The target is a phosphopantetheine-binding protein from Gammaproteobacteria, or one domain of it. Proteins of this family carry their cargo on a phosphopantetheine arm attached to a conserved serine.

Target sequence: MNNNEIKALILEELSNIAPEIEADDVPDDQDMREALELDSMDFLNLVIAVSKRTQIVIPEADYAKVLTLNAMISYIMNHA

The binder is a nanobody, a single antibody domain that usually makes contact through three loops, CDR1 to CDR3. Both chains are numbered straight along the sequences shown, not by an antibody scheme.

Starting binder sequence: QVQLVESGGGLVQAGGSLRLSCAASGSTFSLRNVGWYRQAPGKQRELVAAIIEGFPPGYADSVKGRFTLSRDNAKNTVYLQMNSLKPEDTAVYYCNVLTPNGYWGQGTQVTVSS

Predicted starting complex, target first:
Amino acid sequence: MNNNEIKALILEELSNIAPEIEADDVPDDQDMREALELDSMDFLNLVIAVSKRTQIVIPEADYAKVLTLNAMISYIMNHA
Amino acid sequence: QVQLVESGGGLVQAGGSLRLSCAASGSTFSLRNVGWYRQAPGKQRELVAAIIEGFPPGYADSVKGRFTLSRDNAKNTVYLQMNSLKPEDTAVYYCNVLTPNGYWGQGTQVTVSS
């Protein structure tokens, strides 16, 4: 998968978790906790869904490395 | 890998309460991120509650308002307070800090009789 495909995947899963979130409103480099008001279940569901579709495991120890949209994309690209 | 140990399950009548505990097996592991899952007979394991560092606690719709997560940092333990229990809450409950490929403990059985 390329960068754009990974981005589209993440945005799709965010929309599934929180339908009020518009793709255009998701910042690239802002912390998703603040920007999108995600709770713990939202974030965990996002990580699980992204990991399942990309087949890239994001271990609990790396959760701090995937808190922005671009950081999550880069993580997936670097571990593919 | 760190193994998490669940306890606090039991038999309770509908409308009752139980408090489940999640503790790390091992010396210095700090419980920061915990998901509570349950599995009823013949069903898939489902996530019911989660607490992740830096995020507010989250709950599945089926348990929202009845289940409450808390953390005791001095005891390195996460609790799941389950109130207003229903027969459909009957399941083995597991805690886990990892994505789907993590290790699962033995769980703790919760049985709610009508």

The site on the target mixes greasy and charged surface. Its helices supply R33, S40, M41, F43, L44, E60 and Y63, and its loops supply E37, L38, D39 and L67. In the starting model, the binder's CDR2 does most of the work. I52 packs on S40, F43, L44 and Y63, F55 packs on R33, L38, D39, S40, F43 and L67, and P56 packs on D39. The backbones of I52 and P56 also hydrogen-bond to S40. Elsewhere, the binder's N33 in CDR1 hydrogen-bonds to E60, and its framework residue L47 packs on M41. No binding was measured for anything described here; structures and effects alike are computed.

What happens if the CDR2 edit I52->L swaps one greasy side chain for another of equal size? The edit is computed to be neutral, so the starting binder remains the best design so far. L52 keeps every contact of I52: the packing on the target's S40, F43, L44 and Y63, and the backbone hydrogen bond to S40. The likely reason is that the two side chains have the same size and greasiness.

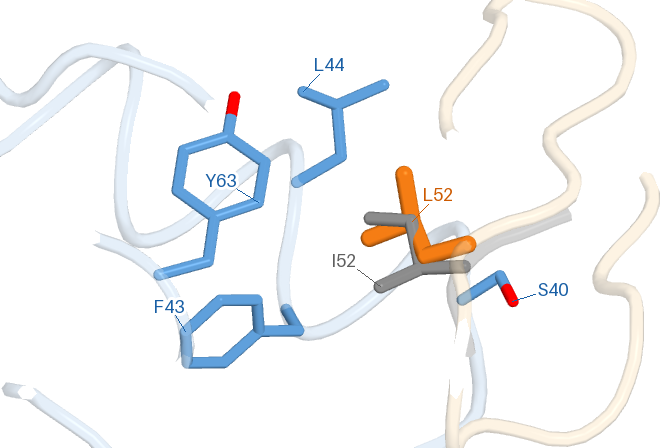
In this close-up of I52->L, the old side chain is gray, the new one is orange, and the target's S40, F43, L44 and Y63 are blue. Throughout, dashed lines are the polar contacts of just the one model drawn; the description keeps to bonds found in a majority of the models.

What if the same CDR2 position takes a longer, flexible side chain, I52->M, while CDR3 receives an aromatic, N101->Y? Together these edits are expected to hurt, and neither is kept. M52 repeats all the contacts of I52, while Y101, replacing a residue with no steady contact, now packs on the target's V57. The contacts therefore do not explain the loss, and the two edits cannot be judged separately.

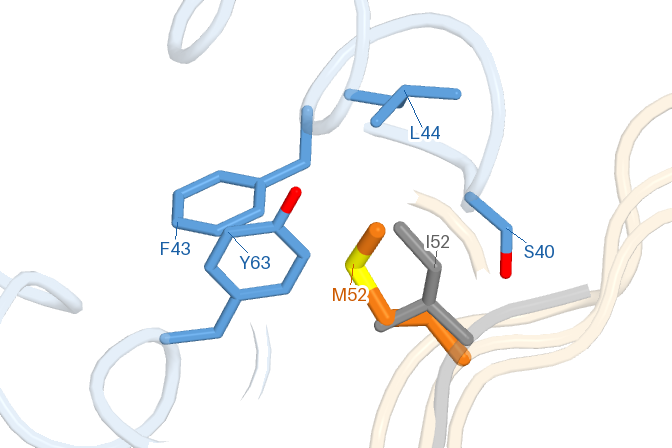
Close-up of I52->M with the target's S40, F43, L44 and Y63.

Can position 52 hold a flat aromatic ring, I52->F? This edit is computed to be strongly unfavorable and is dropped. I52 sits against S40, F43, L44 and Y63, but with F52 the model finds no dependable placement for the binder. The ring is probably too bulky for a spot that accepts leucine.

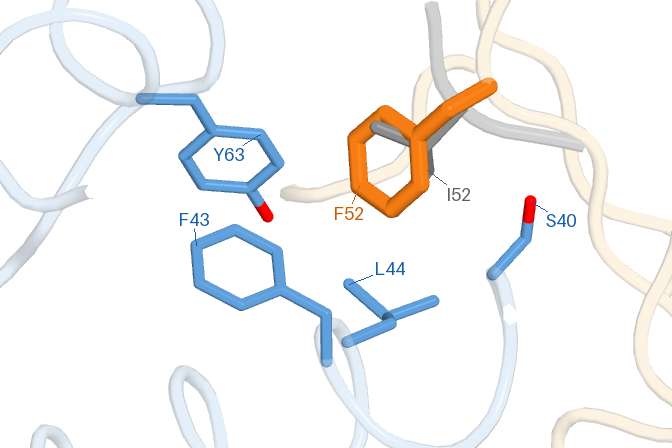
Close-up of I52->F with the target's S40, F43, L44 and Y63.

Now two CDR2 edits come together: F55->H, which makes a greasy ring polar, and Y59->W, which enlarges an aromatic. What should we expect? The pair is expected to hurt badly, and the best design so far stands. F55 had packed on R33, L38, D39, S40, F43 and L67, while Y59 only grazed M41; the new complex has no trustworthy pose. Histidine's polarity may suit F43 and L67 poorly, but the pair leaves the blame undivided.

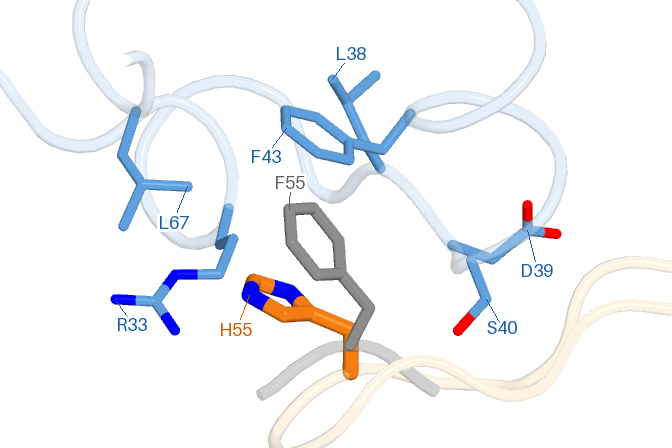
Close-up of F55->H, laid onto the earlier design's pose, with the target's R33, L38, D39, S40, F43 and L67.

Would a large aromatic in CDR2, P56->W, do better than proline, with P100->V made alongside it in CDR3? The combination is computed to be unfavorable and is not carried forward. W56 keeps both backbone hydrogen bonds to S40 but loses P56's packing on D39. Residue 100 has no steady target contact before or after. The lost packing may contribute, though the two edits were not tested apart.

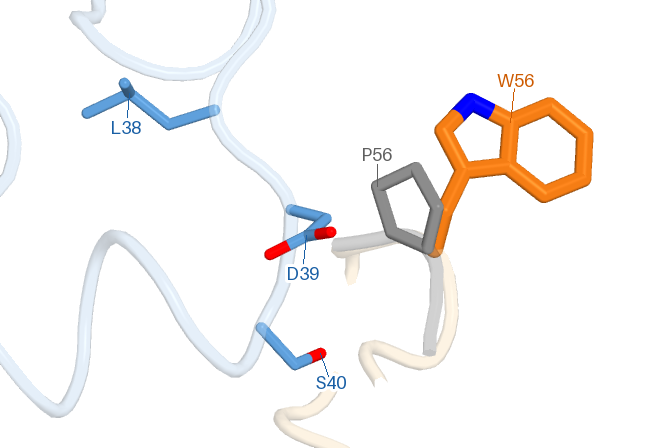
Close-up of P56->W with the target's L38, D39 and S40.

G58, also in CDR2, has no side chain at all. What does G58->W do? It is expected to hurt badly, so glycine stays. G58 lies lightly against the target's D39, S40 and M41, and with tryptophan there the predicted complex loses its reliable pose. The simplest inference is crowding, since a very large side chain enters a place where there was none.

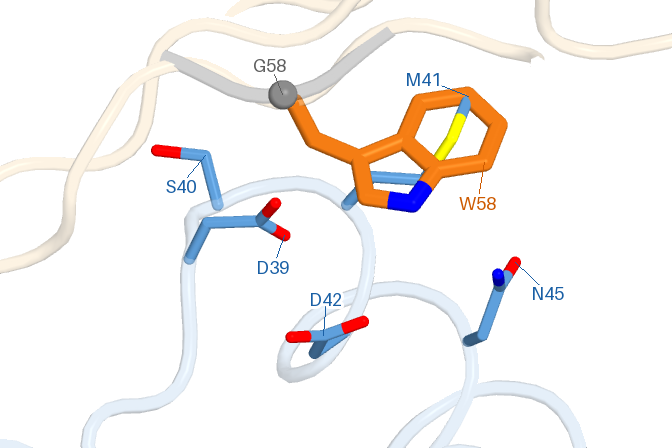
Close-up of G58->W, laid onto the earlier design's pose, with the target's D39, S40, M41, D42 and N45.

Suppose position 56 becomes positively charged, P56->R, while CDR3 swaps a greasy residue for a small polar one, L98->S. Help or harm? The pair is computed to be favorable, and both edits enter the best design so far. R56 keeps the packing on D39 and the backbone hydrogen bonds to S40, then adds a salt bridge to D39 and a side-chain hydrogen bond to the backbone of E37. S98 gives up only light touches on E60 and Y63. Nearby, A50 and A60 now pack on M41, while I52 no longer packs on L44. Opposite charges plausibly account for some of the gain, but L98->S may share in it.

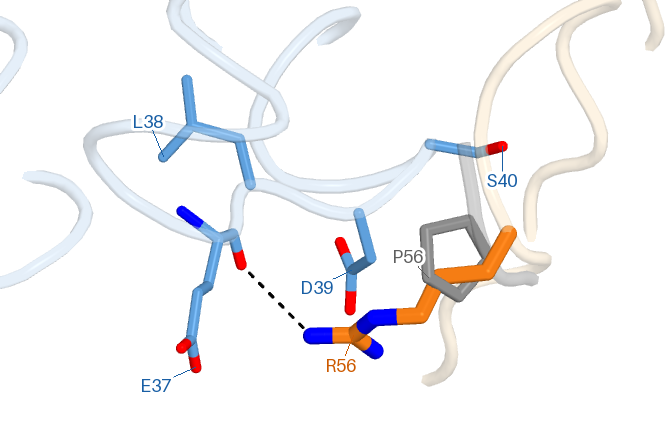
Close-up of P56->R with the target's E37, L38, D39 and S40.

If a positive charge suits D39, does one in CDR1 suit E60, through N33->K? The edit is computed to be strongly unfavorable and is rejected. N33's hydrogen bond to E60 gives way to one from K33's backbone, and the lysine packs on L44, E60 and Y63. R32 also gains a backbone hydrogen bond to E60, while V97 stops packing there. On paper the contacts look richer, so they do not explain so large a loss.

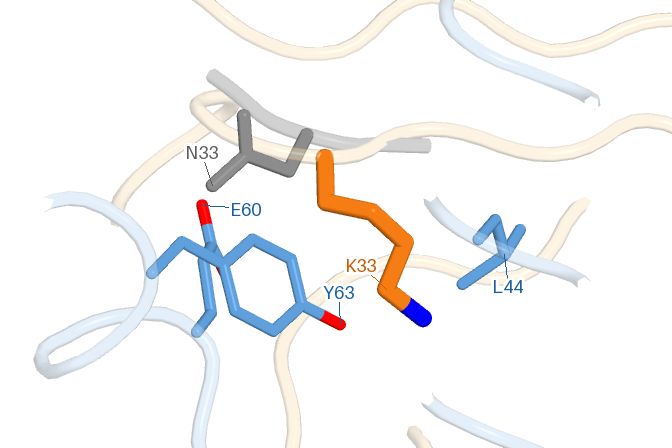
Close-up of N33->K with the target's L44, E60 and Y63.

I52->L was neutral in the starting binder. Does the same CDR2 edit behave differently now that R56 and S98 are in place? This time it is expected to help, and L52 is carried forward. Like I52 before it, L52 packs on S40, F43 and Y63 and hydrogen-bonds to S40 through its backbone; the one listed change is that V97 no longer packs on E60. The contacts do not show where the gain comes from.

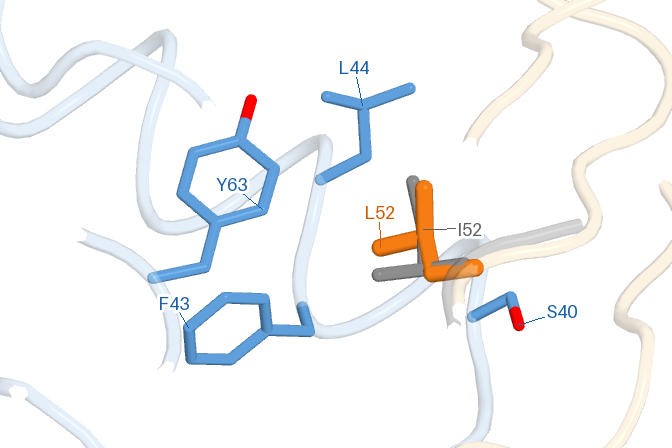
Close-up of I52->L in the updated design, with the target's S40, F43, L44 and Y63.

Next come four edits at once: F29->L in CDR1, I51->N and E53->I in CDR2, and S98->I in CDR3. What is their combined effect? The set is computed to be favorable, and all four are kept. I98 packs on L44, where S98 had no steady contact, and neighboring T99 gains a hydrogen bond to E60. F29's light touch on E60 disappears, N51 still just brushes S40, and residue 53 has no steady contact either way. L47 gives up L44, and A50 gives up S40 and M41. A greasy residue facing L44 makes chemical sense, but no single edit can claim the gain.

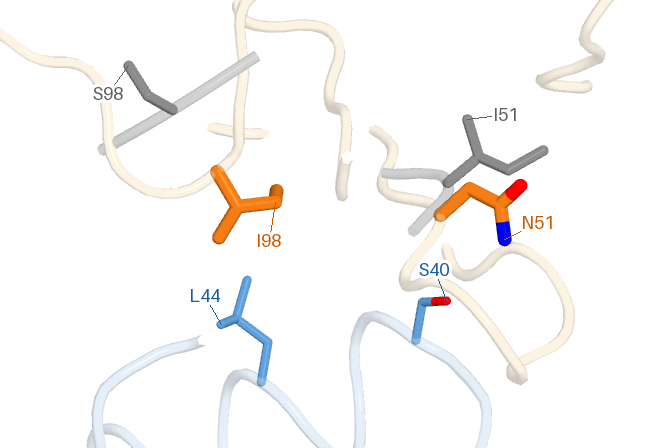
Close-up of S98->I and I51->N, the old binder laid onto the new pose, with the target's S40 and L44.

Is L52 still preferable to isoleucine? Here L52->I in CDR2 is paired with R32->P in CDR1. The pair is expected to hurt, so L52 and R32 stay. I52 keeps S40 and Y63 but loses F43, and P32 loses a faint touch on E60. I98 begins to pack on E60 as N33 stops doing so. The lost packing on F43 may matter, though R32->P clouds the verdict.

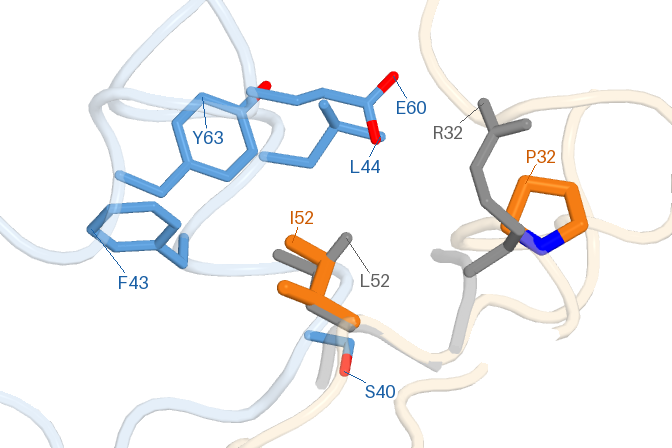
Close-up of L52->I and R32->P with the target's S40, F43, L44, E60 and Y63.

How does CDR2 take four edits together: L52->K, G54->Y, P57->A and Y59->W? The group is computed to be strongly unfavorable, and none survives. At stake were L52's packing on S40, F43 and Y63, G54's backbone hydrogen bond to R33, and slight touches from P57 and Y59; the new model places none of these residues with confidence. Putting a charge where L52 meets F43 and Y63 is a plausible problem, but not an isolated one.

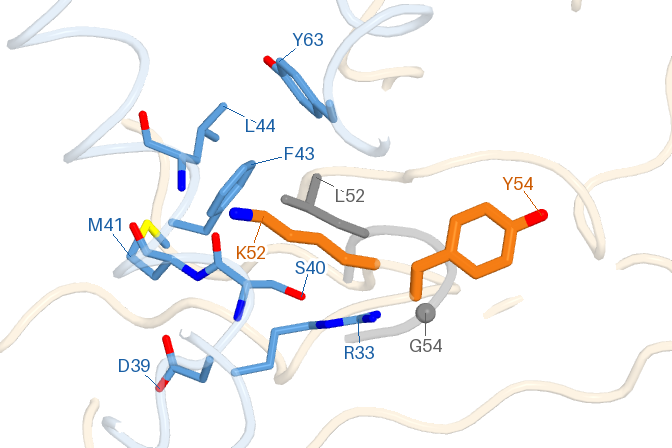
Close-up of L52->K and G54->Y, laid onto the earlier design's pose, with the target's R33, D39, S40, M41, F43, L44 and Y63.

Tryptophan failed at position 58, but would a smaller greasy residue, G58->L, fit? This edit too is expected to hurt badly, and G58 remains. The glycine's light contacts with D39, S40 and M41 give way to an unreliable pose. Even a mid-sized side chain seems to be too much here.

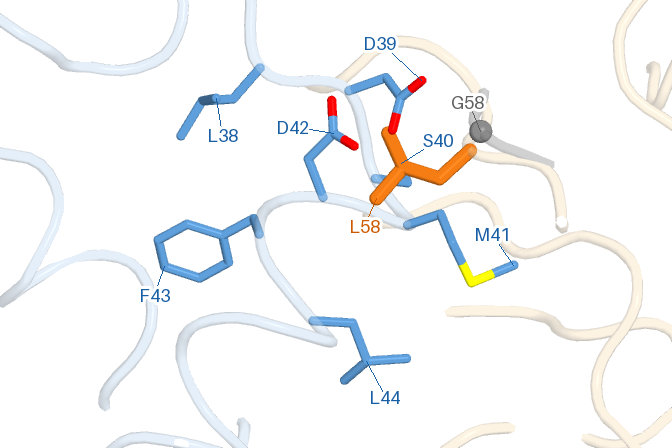
Close-up of G58->L, laid onto the earlier design's pose, with the target's L38, D39, S40, M41, D42, F43 and L44.

What if CDR2 changes at N51->I, R56->K, P57->S and G58->Y together? The result is computed to be strongly unfavorable, and the best design so far is untouched. R56's salt bridge to D39 and its hydrogen bond to the backbone of E37 can no longer be relied on, because the complex has no settled pose. Lysine keeps the positive charge, so bulk at position 58 is a likelier suspect, though the group cannot prove it.

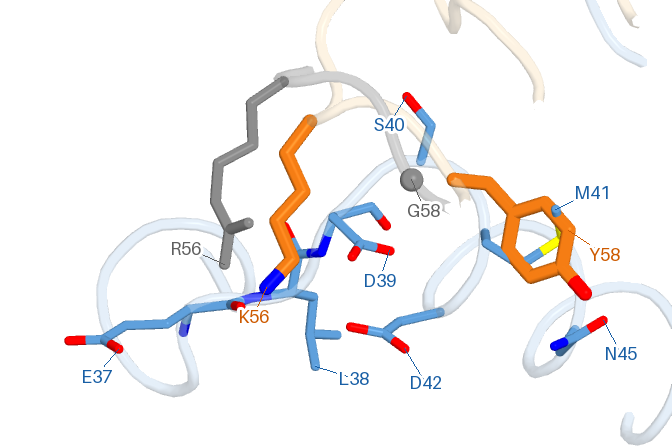
Close-up of R56->K and G58->Y, laid onto the earlier design's pose, with the target's E37, L38, D39, S40, M41, D42 and N45.

With acidic D39 close by, could a positive charge rescue position 58, as G58->K? No: the edit is expected to hurt badly, and glycine is retained. Once more, the faint contacts with D39, S40 and M41 are replaced by a placement the model cannot vouch for. Attraction to D39 apparently does not make up for the added bulk.

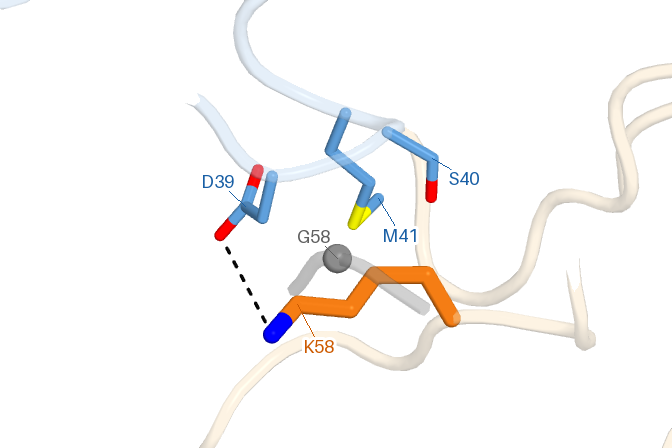
Close-up of G58->K with the target's D39, S40 and M41.

Does F55 in CDR2 need its ring, or will a branched greasy residue serve, F55->I? The edit is computed to be unfavorable, and F55 is kept. I55 still packs on R33, S40 and F43, and it gains packing on D39 and a backbone hydrogen bond to S40, but it loses L67. Around it, L52 drops Y63, G54 drops its hydrogen bond to R33, and R56 drops its salt bridge to D39. The smaller side chain probably fills the site less well.

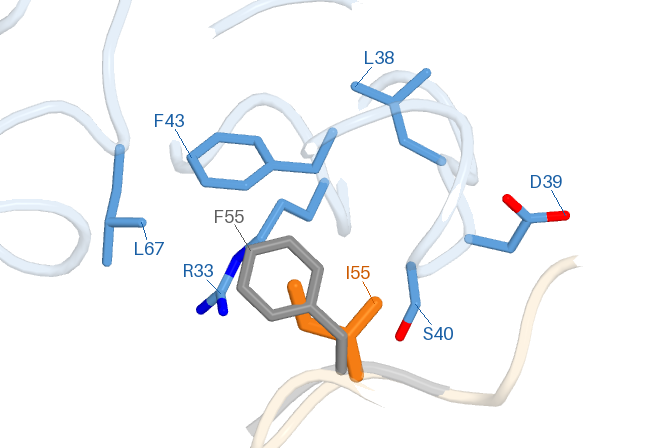
Close-up of F55->I with the target's R33, L38, D39, S40, F43 and L67.

What follows from removing the charge at 56 and adding a negative one at 58, with R56->S and G58->E? Together they are expected to hurt badly, and neither is adopted. R56's links to D39, E37 and S40 and G58's light touches are all left without a confident model. Serine cannot form the salt bridge to D39, and glutamate brings a like charge near it, but the shares of blame are unknown.

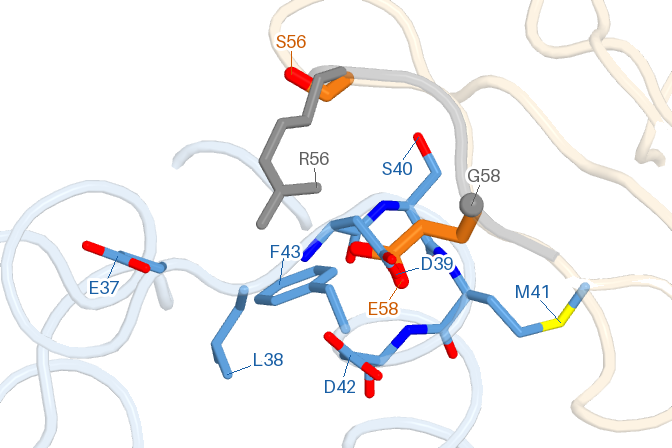
Close-up of R56->S and G58->E, laid onto the earlier design's pose, with the target's E37, L38, D39, S40, M41, D42 and F43.

Might N33->K in CDR1 fare better in the improved binder than it did before? It is again computed to be strongly unfavorable, and N33 stays. The asparagine hydrogen-bonds to E60 and packs on it; with K33, no reliable pose emerges. Opposite charge alone evidently does not make lysine a good replacement here.

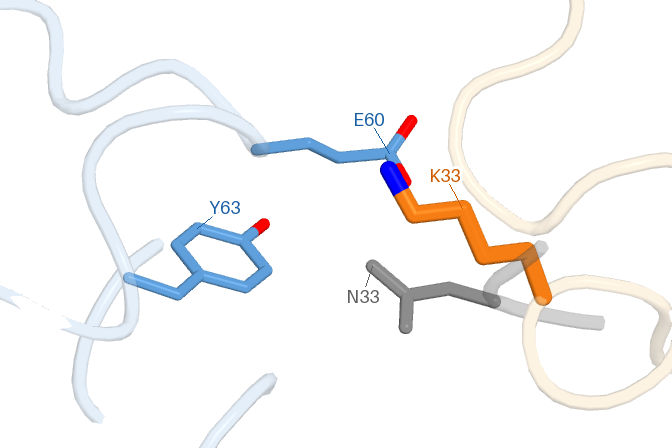
Close-up of N33->K, laid onto the earlier design's pose, with the target's E60 and Y63.

Finally, consider N33->R in CDR1, N51->H and F55->L in CDR2, and T99->Y in CDR3, all together. Do they help? They are expected to hurt badly, and all four are discarded. N33 and T99 both hydrogen-bond to E60, and F55 packs on R33, S40, F43 and L67; none of this is confidently retained. Several established contacts are disturbed at once, so no one edit can be blamed.

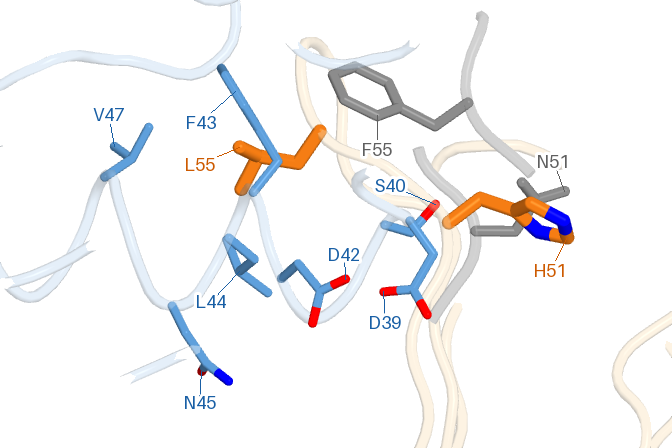
Close-up of F55->L and N51->H, laid onto the earlier design's pose, with the target's D39, S40, D42, F43, L44, N45 and V47.

The overall best is therefore the design reached when F29->L, I51->N, E53->I and S98->I joined the earlier P56->R and I52->L. It is computed to be strongly favorable compared with the starting binder.

Final binder sequence: QVQLVESGGGLVQAGGSLRLSCAASGSTLSLRNVGWYRQAPGKQRELVAANLIGFRPGYADSVKGRFTLSRDNAKNTVYLQMNSLKPEDTAVYYCNVITPNGYWGQGTQVTVSS

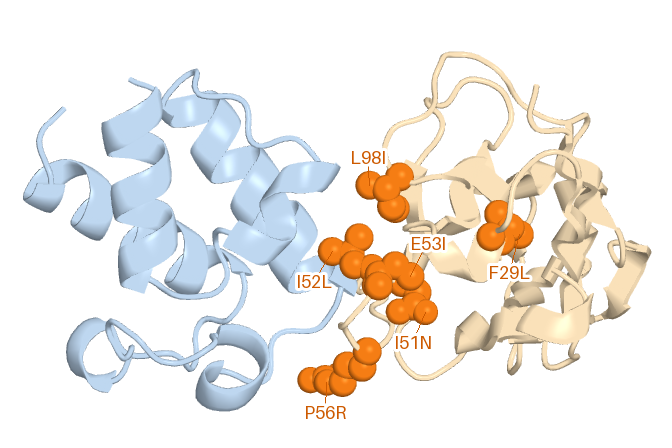
The whole final complex, with the target in pale blue, the binder in pale orange, and the side chains that differ from the start as orange spheres.

What does this target want from a binder? The predictions favor a CDR2 that packs closely around S40. Position 52 wants a mid-sized greasy side chain: leucine equals isoleucine at first and beats it later, phenylalanine is clearly disfavored, and methionine and lysine fare badly only in mixed sets. Position 55 wants phenylalanine, since isoleucine alone is worse, and histidine and leucine fail in company. At position 56, arginine suits acidic D39 and the backbone of E37, although its gain arrived alongside L98->S.

Position 58 should stay glycine. Tryptophan, leucine and lysine each fail there alone, and tyrosine and glutamate fail within groups, so bulk looks like the thing to avoid. At position 33, asparagine is preferred for E60; lysine fails twice and arginine once in company, so a positive charge is a poor bet despite the acidic partner. In CDR3, I98 facing L44 and T99 bonding to E60 belong to the best design, but their separate worth is untested. L47, which packs on M41, was never varied, so its importance remains open.